Student: The target is a surface-adhesin protein E-like domain-containing protein from Nitrospirota.

Target sequence: MHAEWVAVEKNNELAGIMTVYVDPDTIRRKGNLVTMWQLIDFMTMQGGRSPSRFSSTKIQKEFDCAEERLRLLAFTNFWGNMGTGEPSGAYVEGGNWVAVEPDSINQALWEVACNKQ

Starting antibody Fv: VH: DVQLQESGPSLVKPSQTLSLTCSVTGDSITLGRWSWIRKFPGNRLEYMGYVMYFDFTHYNPSLKSRISITRDTSKNQYYLDLNSVTTEDTATYYCANNWDDYWGQGTLVTVSA VL: DIVLTQSPATLSVTPGNSVSLSCRASQSIGNYLHWYQQKSHESPRLLIKAASQSISGIPSRFSGSGSGTDFTLSINSVETEDFGMYFCQQESFLLITFGGGTKLEIK

Predicted complex (target, then binder):
């Protein structure tokens, strides 16, 4: 996957914990539904007791531009930061829809996906 | 010291919604994976699903049309809603963070007319 | 779905003897399998993580082995406090699943 990761403006609230990126080149539109890939880069390694611990996650979400909601479609965990290193887990199953909360990272992602900036 | 505590009704009638709260103390639920698991009579465990950071959720497919797991980070609580219950939903319900092996004490919910 | 099949369903043992509990996965899960103990009226307790990794505070008589599809929990010299239910759990996939359990009982 070609990745020119662009940091989301809301990341200041997550400083020292994680940084959220988007890949605008992955935006795909079908009516009011938009899919886009994000990357979450963690300050500290995640996954507690599992040997599938990870430092970053590439996530595909679907955004509903009409009803202002989003859901998880797929993700891959990576041992290294910024999507590097061995994949430590992958999943492809649509999650449940989640409403976009005001002033949240999800709102910033929805605005990028739905071209509302 | 991390503690999880389930709360909610112990008796629910068929066709109603079962709603439970997990209150977490000693750690923030902002990160991590926060689960609901139930144990049926006869000692079978079923992983129901979880909510995690940014409200990502994943549900057991057998429950997908009936289950909702949500969280409120300002209260440090997360919730289970199970719609349209039947007597087959009688079980002990646990909240848990399995990454760090934190479990609540469990709460028995009986579904009966 | 990943199905975990535990055998035997019930295992009767005299304290002091050693036992092995089996967990088989319907497809490969690498070493992403965990073992839990649950005694009556208690919450599950993690015994072994990642097939074979020990947990601080768990007696050394508990050990785990296996990878892929076949996993074993071994209890060397069973003690009376070890009786109860034993579950395997996998997390190789987003949907976490449990085995059906093995009841370890006296005699």
């Amino acid at each position: 996957m070609h990745a020119e990761w662009v940091a989301v403006e809301k990341n200041n609230e997550l400083a020292g914990i994680m940084t959220v990126y988007v890949d605008p080149d992955t935006i795909r539109r079908k009516g009011n539904l938009v899919t886009m890939w994000q990357l979450i880069d963690f300050m500290t390694m995640q996954g507690g007791r599992s040997p599938s611990r990870f430092s970053s996650t590439k996530i595909q979400k679907e955004f509903d531009c009409a009803e202002e909601r989003l859901r998880l479609l797929a993700f891959t965990n990576f041992w290294g930061n910024m999507g590097t290193g061995e994949p430590s887990g992958a999943y492809v199953e649509g999650g449940n829809w989640v409403a976009v909360e005001p002033d949240s990272i999800n709102q910033a992602l929805w605005e990028v996906a739905c071209n509302k900036q | 010291d991390v503690q999880l505590q389930e709360s909610g009704p112990s008796l629910v009638k068929p066709s109603q919604t079962l709603s439970l709260t997990c209150s977490v103390t000693g750690d923030s639920i902002t990160l991590g994976r926060w689960s609901w698991i139930r144990k049926f009579p006869g000692n079978r465990l079923e992983y129901m699903g979880y909510v995690m950071y940014f409200d990502f959720t994943h549900y057991n497919p057998s429950l997908k049309s009936r289950i909702s797991i949500t969280r409120d980070t300002s209260k440090n609580q997360y919730y289970l809603d199970l719609n349209s219950v039947t007597t087959e939903d009688t079980a002990t319900y646990y909240c848990a963070n399995n990454w760090d092996d934190y479990w609540g004490q469990g709460t028995l919910v009986t579904v009966s007319a | 779905d990943i199905v975990l099949t535990q055998s035997p369903a019930t295992l009767s043992v005299t304290p002091g003897n050693s036992v092995s509990l089996s967990c088989r996965a319907s497809q490969s899960i690498g070493n992403y399998l965990h073992w839990y103990q649950q005694k009556s009226h208690e919450s599950p307790r993690l015994l072994i993580k990642a097939a074979s990794q020990s947990i601080s505070g768990i007696p050394s008589r508990f050990s785990g082995s296996g990878s892929g599809t076949d996993f074993t929990l071994s209890i060397n010299s069973v003690e009376t406090e070890d009786f109860g239910m034993y579950f395997c759990q996998q997390e190789s996939f987003l949907l976490i699943t449990f085995g059906g359990g093995t009841k370890l009982e006296i005699k």

Tutor: Every structure and outcome here is computed, with nothing measured in a lab.

Student: With each chain numbered sequentially, the first design combines heavy L31R and heavy Y53R. How does it fare?

Tutor: It is predicted to bind worse than the start. Originally, heavy L31 rests against target I17 and M18, and heavy Y53 against target I40, all in a hydrophobic patch. With the arginines, the antibody has no reliable placement. Burying positive charge there is probably costly, but the blame can't be divided between the edits.

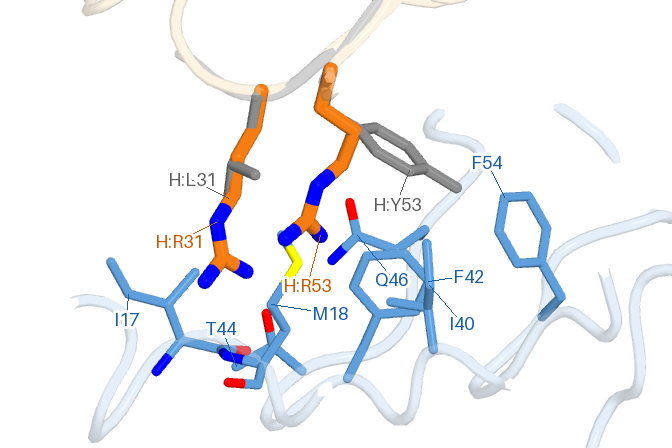
Heavy L31R and Y53R are overlaid on the earlier pose near target I17, M18 and I40, with old side chains gray, new ones orange and target residues blue. Only one of the repeated predictions is pictured each time, with dashes for its possible hydrogen bonds; only those that persist from model to model count as bonds in the text.

Student: What about heavy H58L with heavy Y59L, both in CDR-H2?

Tutor: Predicted binding is about the same. Heavy H58 lies against target E93, whereas its replacement only grazes target Y91. At heavy 59, leucine keeps the tyrosine's contact with target N96. Neither ring seems essential in this pose, and the start remains the running best.

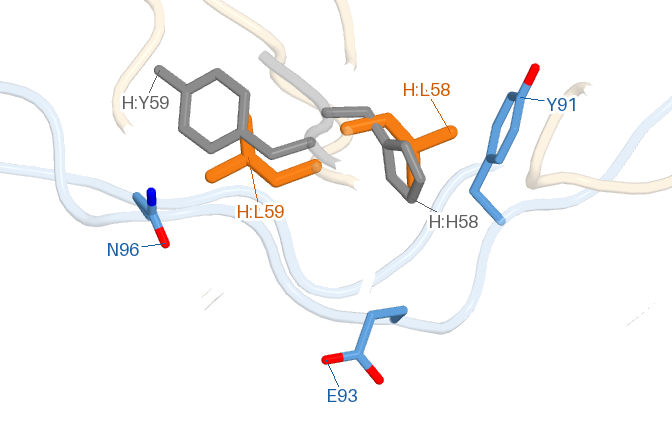
Heavy H58L and Y59L are shown with target Y91, E93 and N96.

Student: And heavy F54G together with light L94F?

Tutor: That pair is predicted to bind worse. Heavy F54 nestles among target L14, M18, I40 and I105, and its backbone hydrogen-bonds to target N106. Light L94 meets target F75 and Y91. The edits remove one ring and add another, and the resulting pose is too uncertain to show which matters.

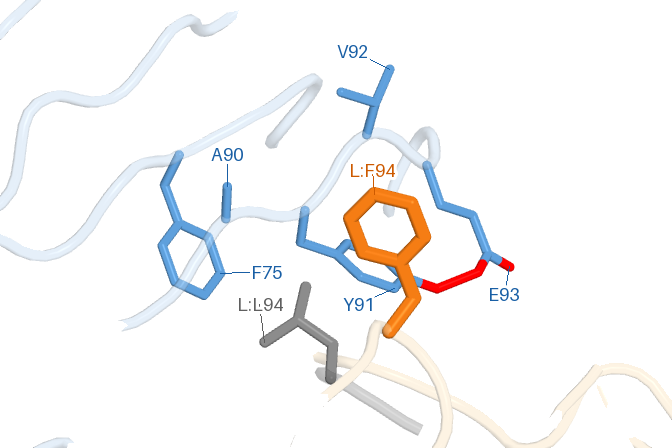
Light L94F is superimposed on the earlier pose beside target F75, A90 and Y91.

Student: What does heavy F54G do alone?

Tutor: It too is predicted to bind worse, again without a dependable pose. Glycine has no side chain to fill the space among those hydrophobic target residues, and it makes the loop more flexible, so the phenylalanine is probably an anchor. This edit could account for the previous result, leaving the effect of light L94F unknown.

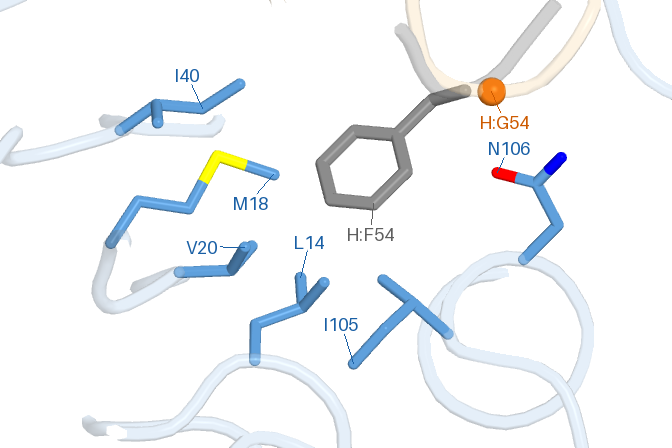
Heavy F54G is shown among target L14, M18, I40 and I105.

Student: Moving to CDR-H3, how does heavy W99T do?

Tutor: The prediction is that it binds worse. The tryptophan lies against target G47 and the target's own F54, while its backbone pairs with that of target R49. The threonine design has no trustworthy pose. A small, branched side chain presumably cannot cover the surface that a broad, flat ring does.

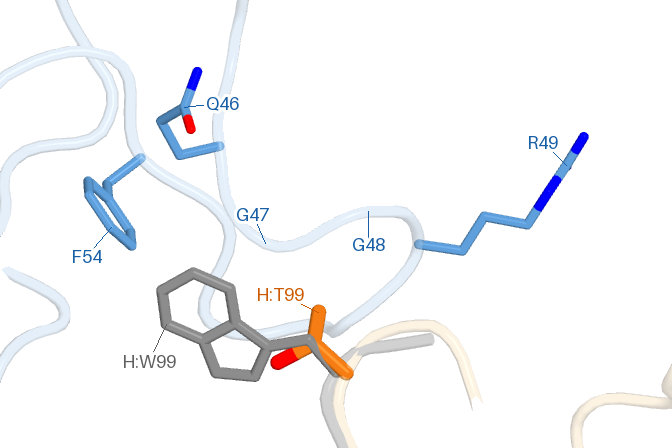
Heavy W99T is shown with target G47, R49 and F54.

Student: What happens with heavy L31F, in CDR-H1?

Tutor: This design is predicted to bind worse than the start. Leucine's contacts with target I17 and M18 give way to an uncertain placement of the whole antibody. Phenylalanine is also hydrophobic, so its greater bulk or rigid shape may be the trouble.

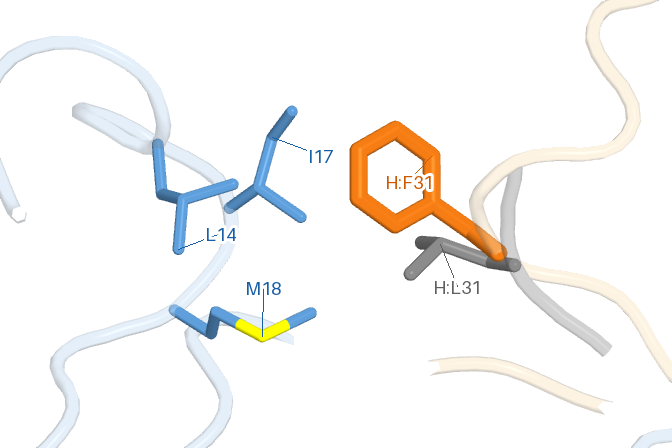
Heavy L31F is shown beside target L14, I17 and M18.

Student: And light N31F, in CDR-L1?

Tutor: Predicted binding is essentially unchanged. The asparagine has no consistent contact with the target, so there may be little to lose. The new pose is unreliable, though, and I can't say whether the ring reaches anything. The edit is not kept.

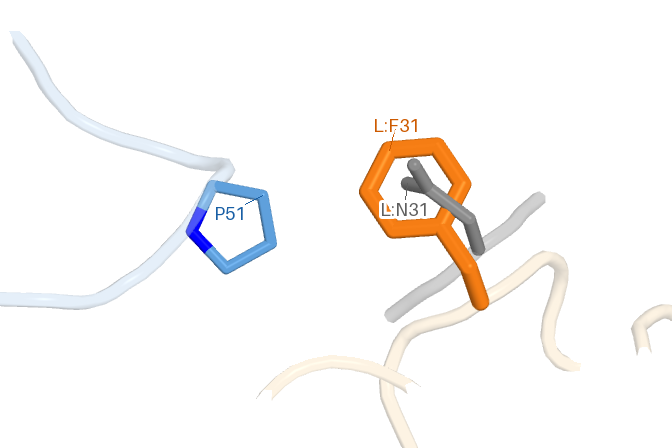
Light N31F is shown with target P51.

Student: What about heavy W99P?

Tutor: It is predicted to bind worse, and no convincing pose emerges. Proline gives up the ring that covers target G47 and F54. It also constrains the loop and lacks a backbone NH, which could disturb the pairing with target R49. Since threonine also falls short, losing the large ring is the simplest shared explanation.

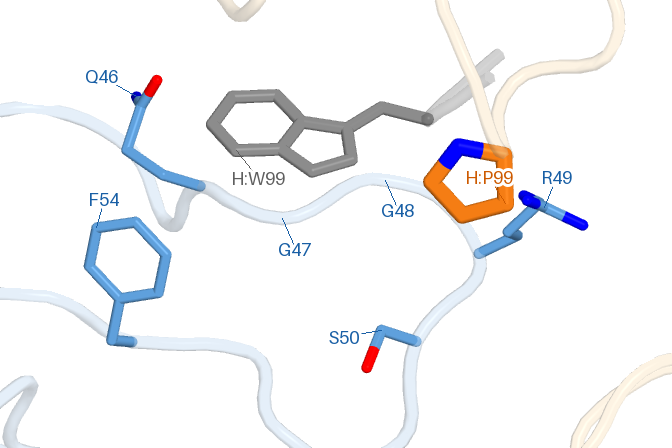
Heavy W99P is placed on the earlier pose near target G47, R49 and F54.

Student: The next design pairs heavy F56I with light F93N. What comes of it?

Tutor: It is predicted to bind better and becomes the running best. Heavy F56 leans on target K61, whereas the isoleucine sits against target I59 and F75, a natural match for a branched hydrophobic side chain. The pose shifts too. Heavy Y53 gains contact with target F54 and a hydrogen bond to target T57, heavy F54 reaches target I59, and heavy L31 leaves target M18.

Light 93 has no lasting target contact before or after. That makes the heavy edit the more visible candidate, but neither appears alone, so the credit belongs to the pair.

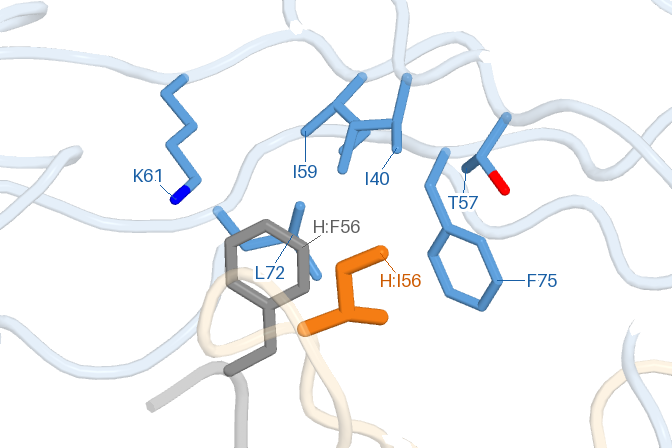
Heavy F56I is shown with target I59, K61 and F75.

Student: On that background, what does the framework edit light K49Q do?

Tutor: The design is predicted to bind worse than the running best. The lysine only brushes target R49, and glutamine settles more fully against it. Meanwhile, heavy W99 loses its backbone hydrogen bond with target R49, and light H34 loses contact with target P51. Removing a positive charge near an arginine sounds helpful, but brings no predicted benefit here.

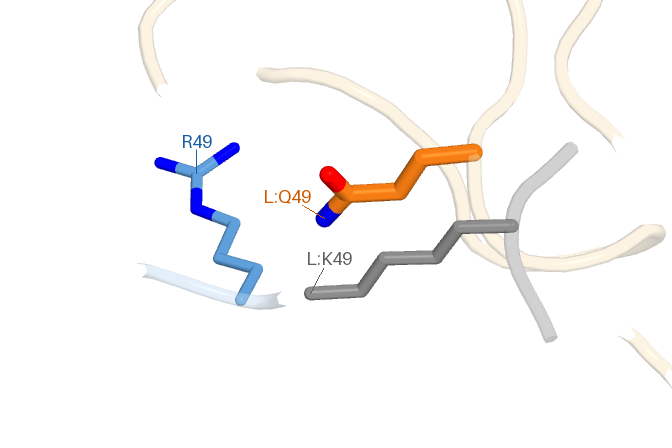
Light K49Q is shown next to target R49.

Student: And light K49F?

Tutor: This one is predicted to bind about as well as the running best, so lysine stays. The ring lies against target R49, and the same heavy W99 and light H34 contacts disappear. Those losses alone therefore can't explain the glutamine result. An aromatic face against arginine might compensate, but the contacts don't settle it.

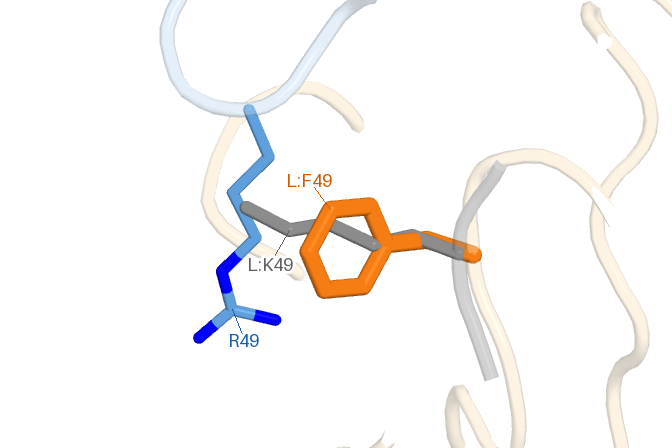
Light K49F is shown next to target R49.

Student: Back in CDR-H2, how does heavy H58V fare?

Tutor: It is predicted to bind better, and we carry it forward. In the running best's shifted pose, the histidine touches target Y91. Valine touches both Y91 and target F75, plausibly extending the hydrophobic patch beside heavy I56. Heavy K64 also gains contacts with target G95 and N96, including a backbone hydrogen bond to the latter.

Hydrogen bonds are lost as well, from heavy F54 to target K61, heavy D55 to target N106 and heavy I67 to target N96. The earlier leucine at heavy 58 comes with a second edit and a different background, so it is no clean comparison.

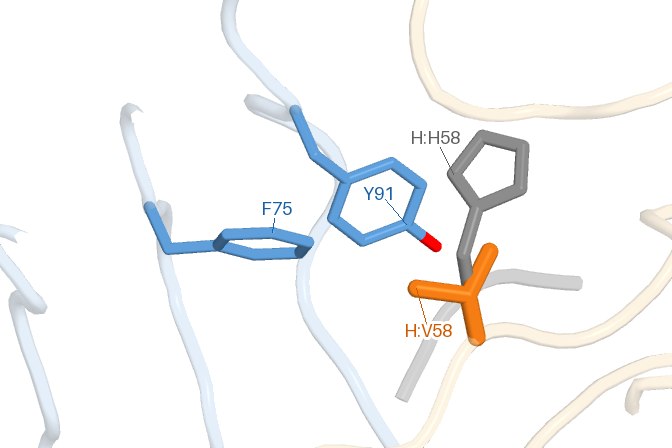
Heavy H58V is shown with target F75 and Y91.

Student: What about light Y32H?

Tutor: There is no real change in predicted binding, and the edit is left behind. Tyrosine skims target S52, while histidine sits against it and forms a hydrogen bond. Elsewhere, heavy D100 loses a hydrogen bond to the backbone of target R49, and light D1 is no longer close to the similarly charged target E93. These gains and losses may cancel.

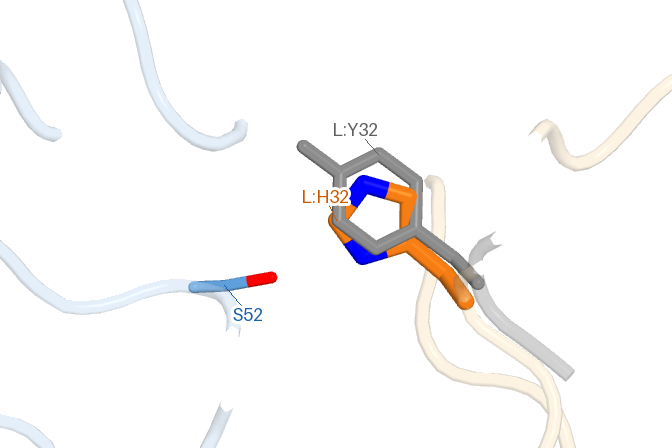
Light Y32H is shown beside target S52.

Student: And light L94H, in CDR-L3?

Tutor: That design is predicted to bind better, making it the running best. The leucine contacts target F75, G89, A90 and Y91. Histidine keeps all but A90 and adds hydrogen bonds to the backbone of target S88 and G89. A polar ring seems to suit a spot where aromatic side chains adjoin exposed loop backbone.

In addition, heavy M52 gains contact with target F75, heavy W99 pairs its backbone with that of target S50, and light D1 moves clear of target E93.

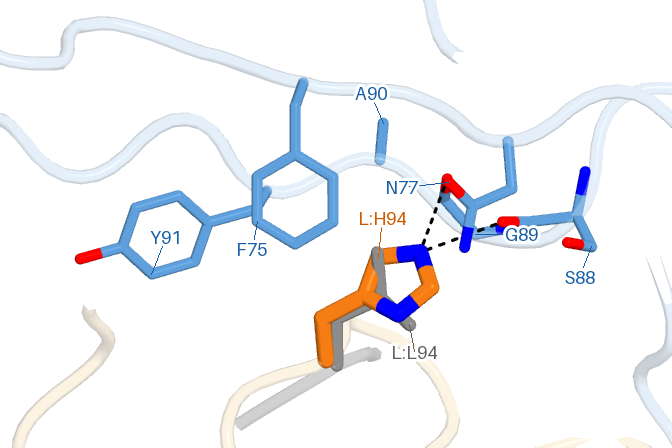
Light L94H is shown with target F75, S88, G89 and Y91.

Student: What does heavy L31F do on this background?

Tutor: It is predicted to bind worse. Leucine now rests on target F42. Phenylalanine keeps that contact and reaches target I17, M18 and Q46, but heavy W99 loses its backbone bond with target S50. The bigger ring may nudge the antibody out of position, which would also fit its earlier result. Touching more residues need not mean a better fit.

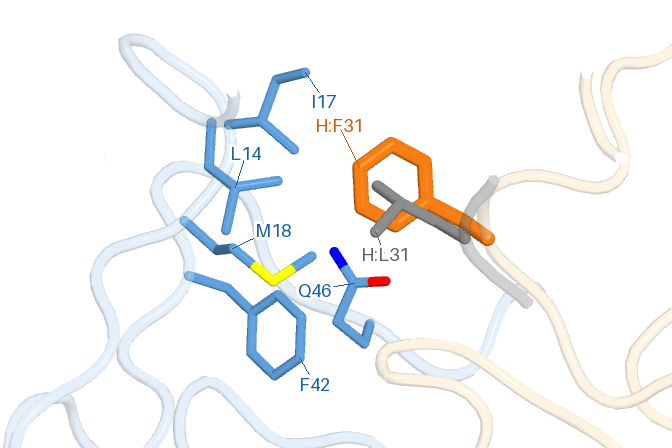
Heavy L31F is shown among target I17, M18, F42 and Q46.

Student: Which design is best overall?

Tutor: The one carrying heavy F56I, heavy H58V, light F93N and light L94H. It is predicted to bind far better than the start, with a confidently modelled interface.

Final sequences: VH: DVQLQESGPSLVKPSQTLSLTCSVTGDSITLGRWSWIRKFPGNRLEYMGYVMYFDITVYNPSLKSRISITRDTSKNQYYLDLNSVTTEDTATYYCANNWDDYWGQGTLVTVSA VL: DIVLTQSPATLSVTPGNSVSLSCRASQSIGNYLHWYQQKSHESPRLLIKAASQSISGIPSRFSGSGSGTDFTLSINSVETEDFGMYFCQQESNHLITFGGGTKLEIK

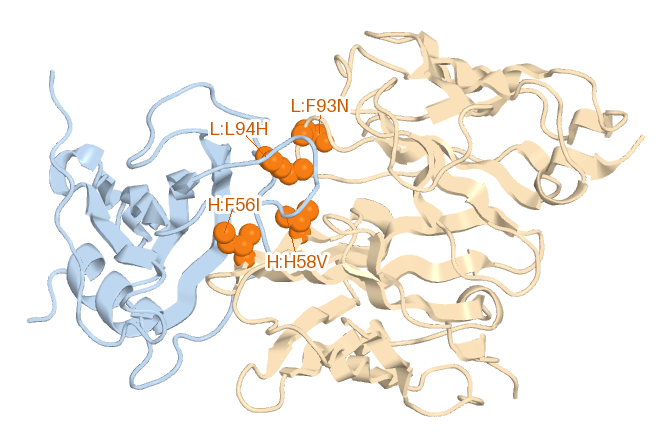
The final complex is shown with the target pale blue, the antibody pale orange and the side chains that differ from the start as orange spheres.

Student: So what does this target want from a binder?

Tutor: The predictions favor hydrophobic coverage of its strands, led by CDR-H2. In the final design, heavy F54 sets its ring among target V20, I40, I59, K61, I105 and L109. Heavy Y53 covers target F42 and F54 and hydrogen-bonds to target T57 and N77. Compact, branched side chains at heavy 56 and 58 suit target I59, F75 and Y91, though heavy I56 appears only alongside light N93.

At the target's loops, the predictions favor rings combined with hydrogen bonds to backbone. Heavy W99 does this at target G47 and S50, with heavy D100 adding a salt bridge to target R49, and light H94 does it at target S88 and G89.

They disfavor glycine at heavy 54, threonine or proline at heavy 99, phenylalanine at heavy 31, arginines at heavy 31 and 53 together, and glutamine at light 49. Above all, they favor added contacts that leave the likely anchors, heavy F54 and W99, well seated.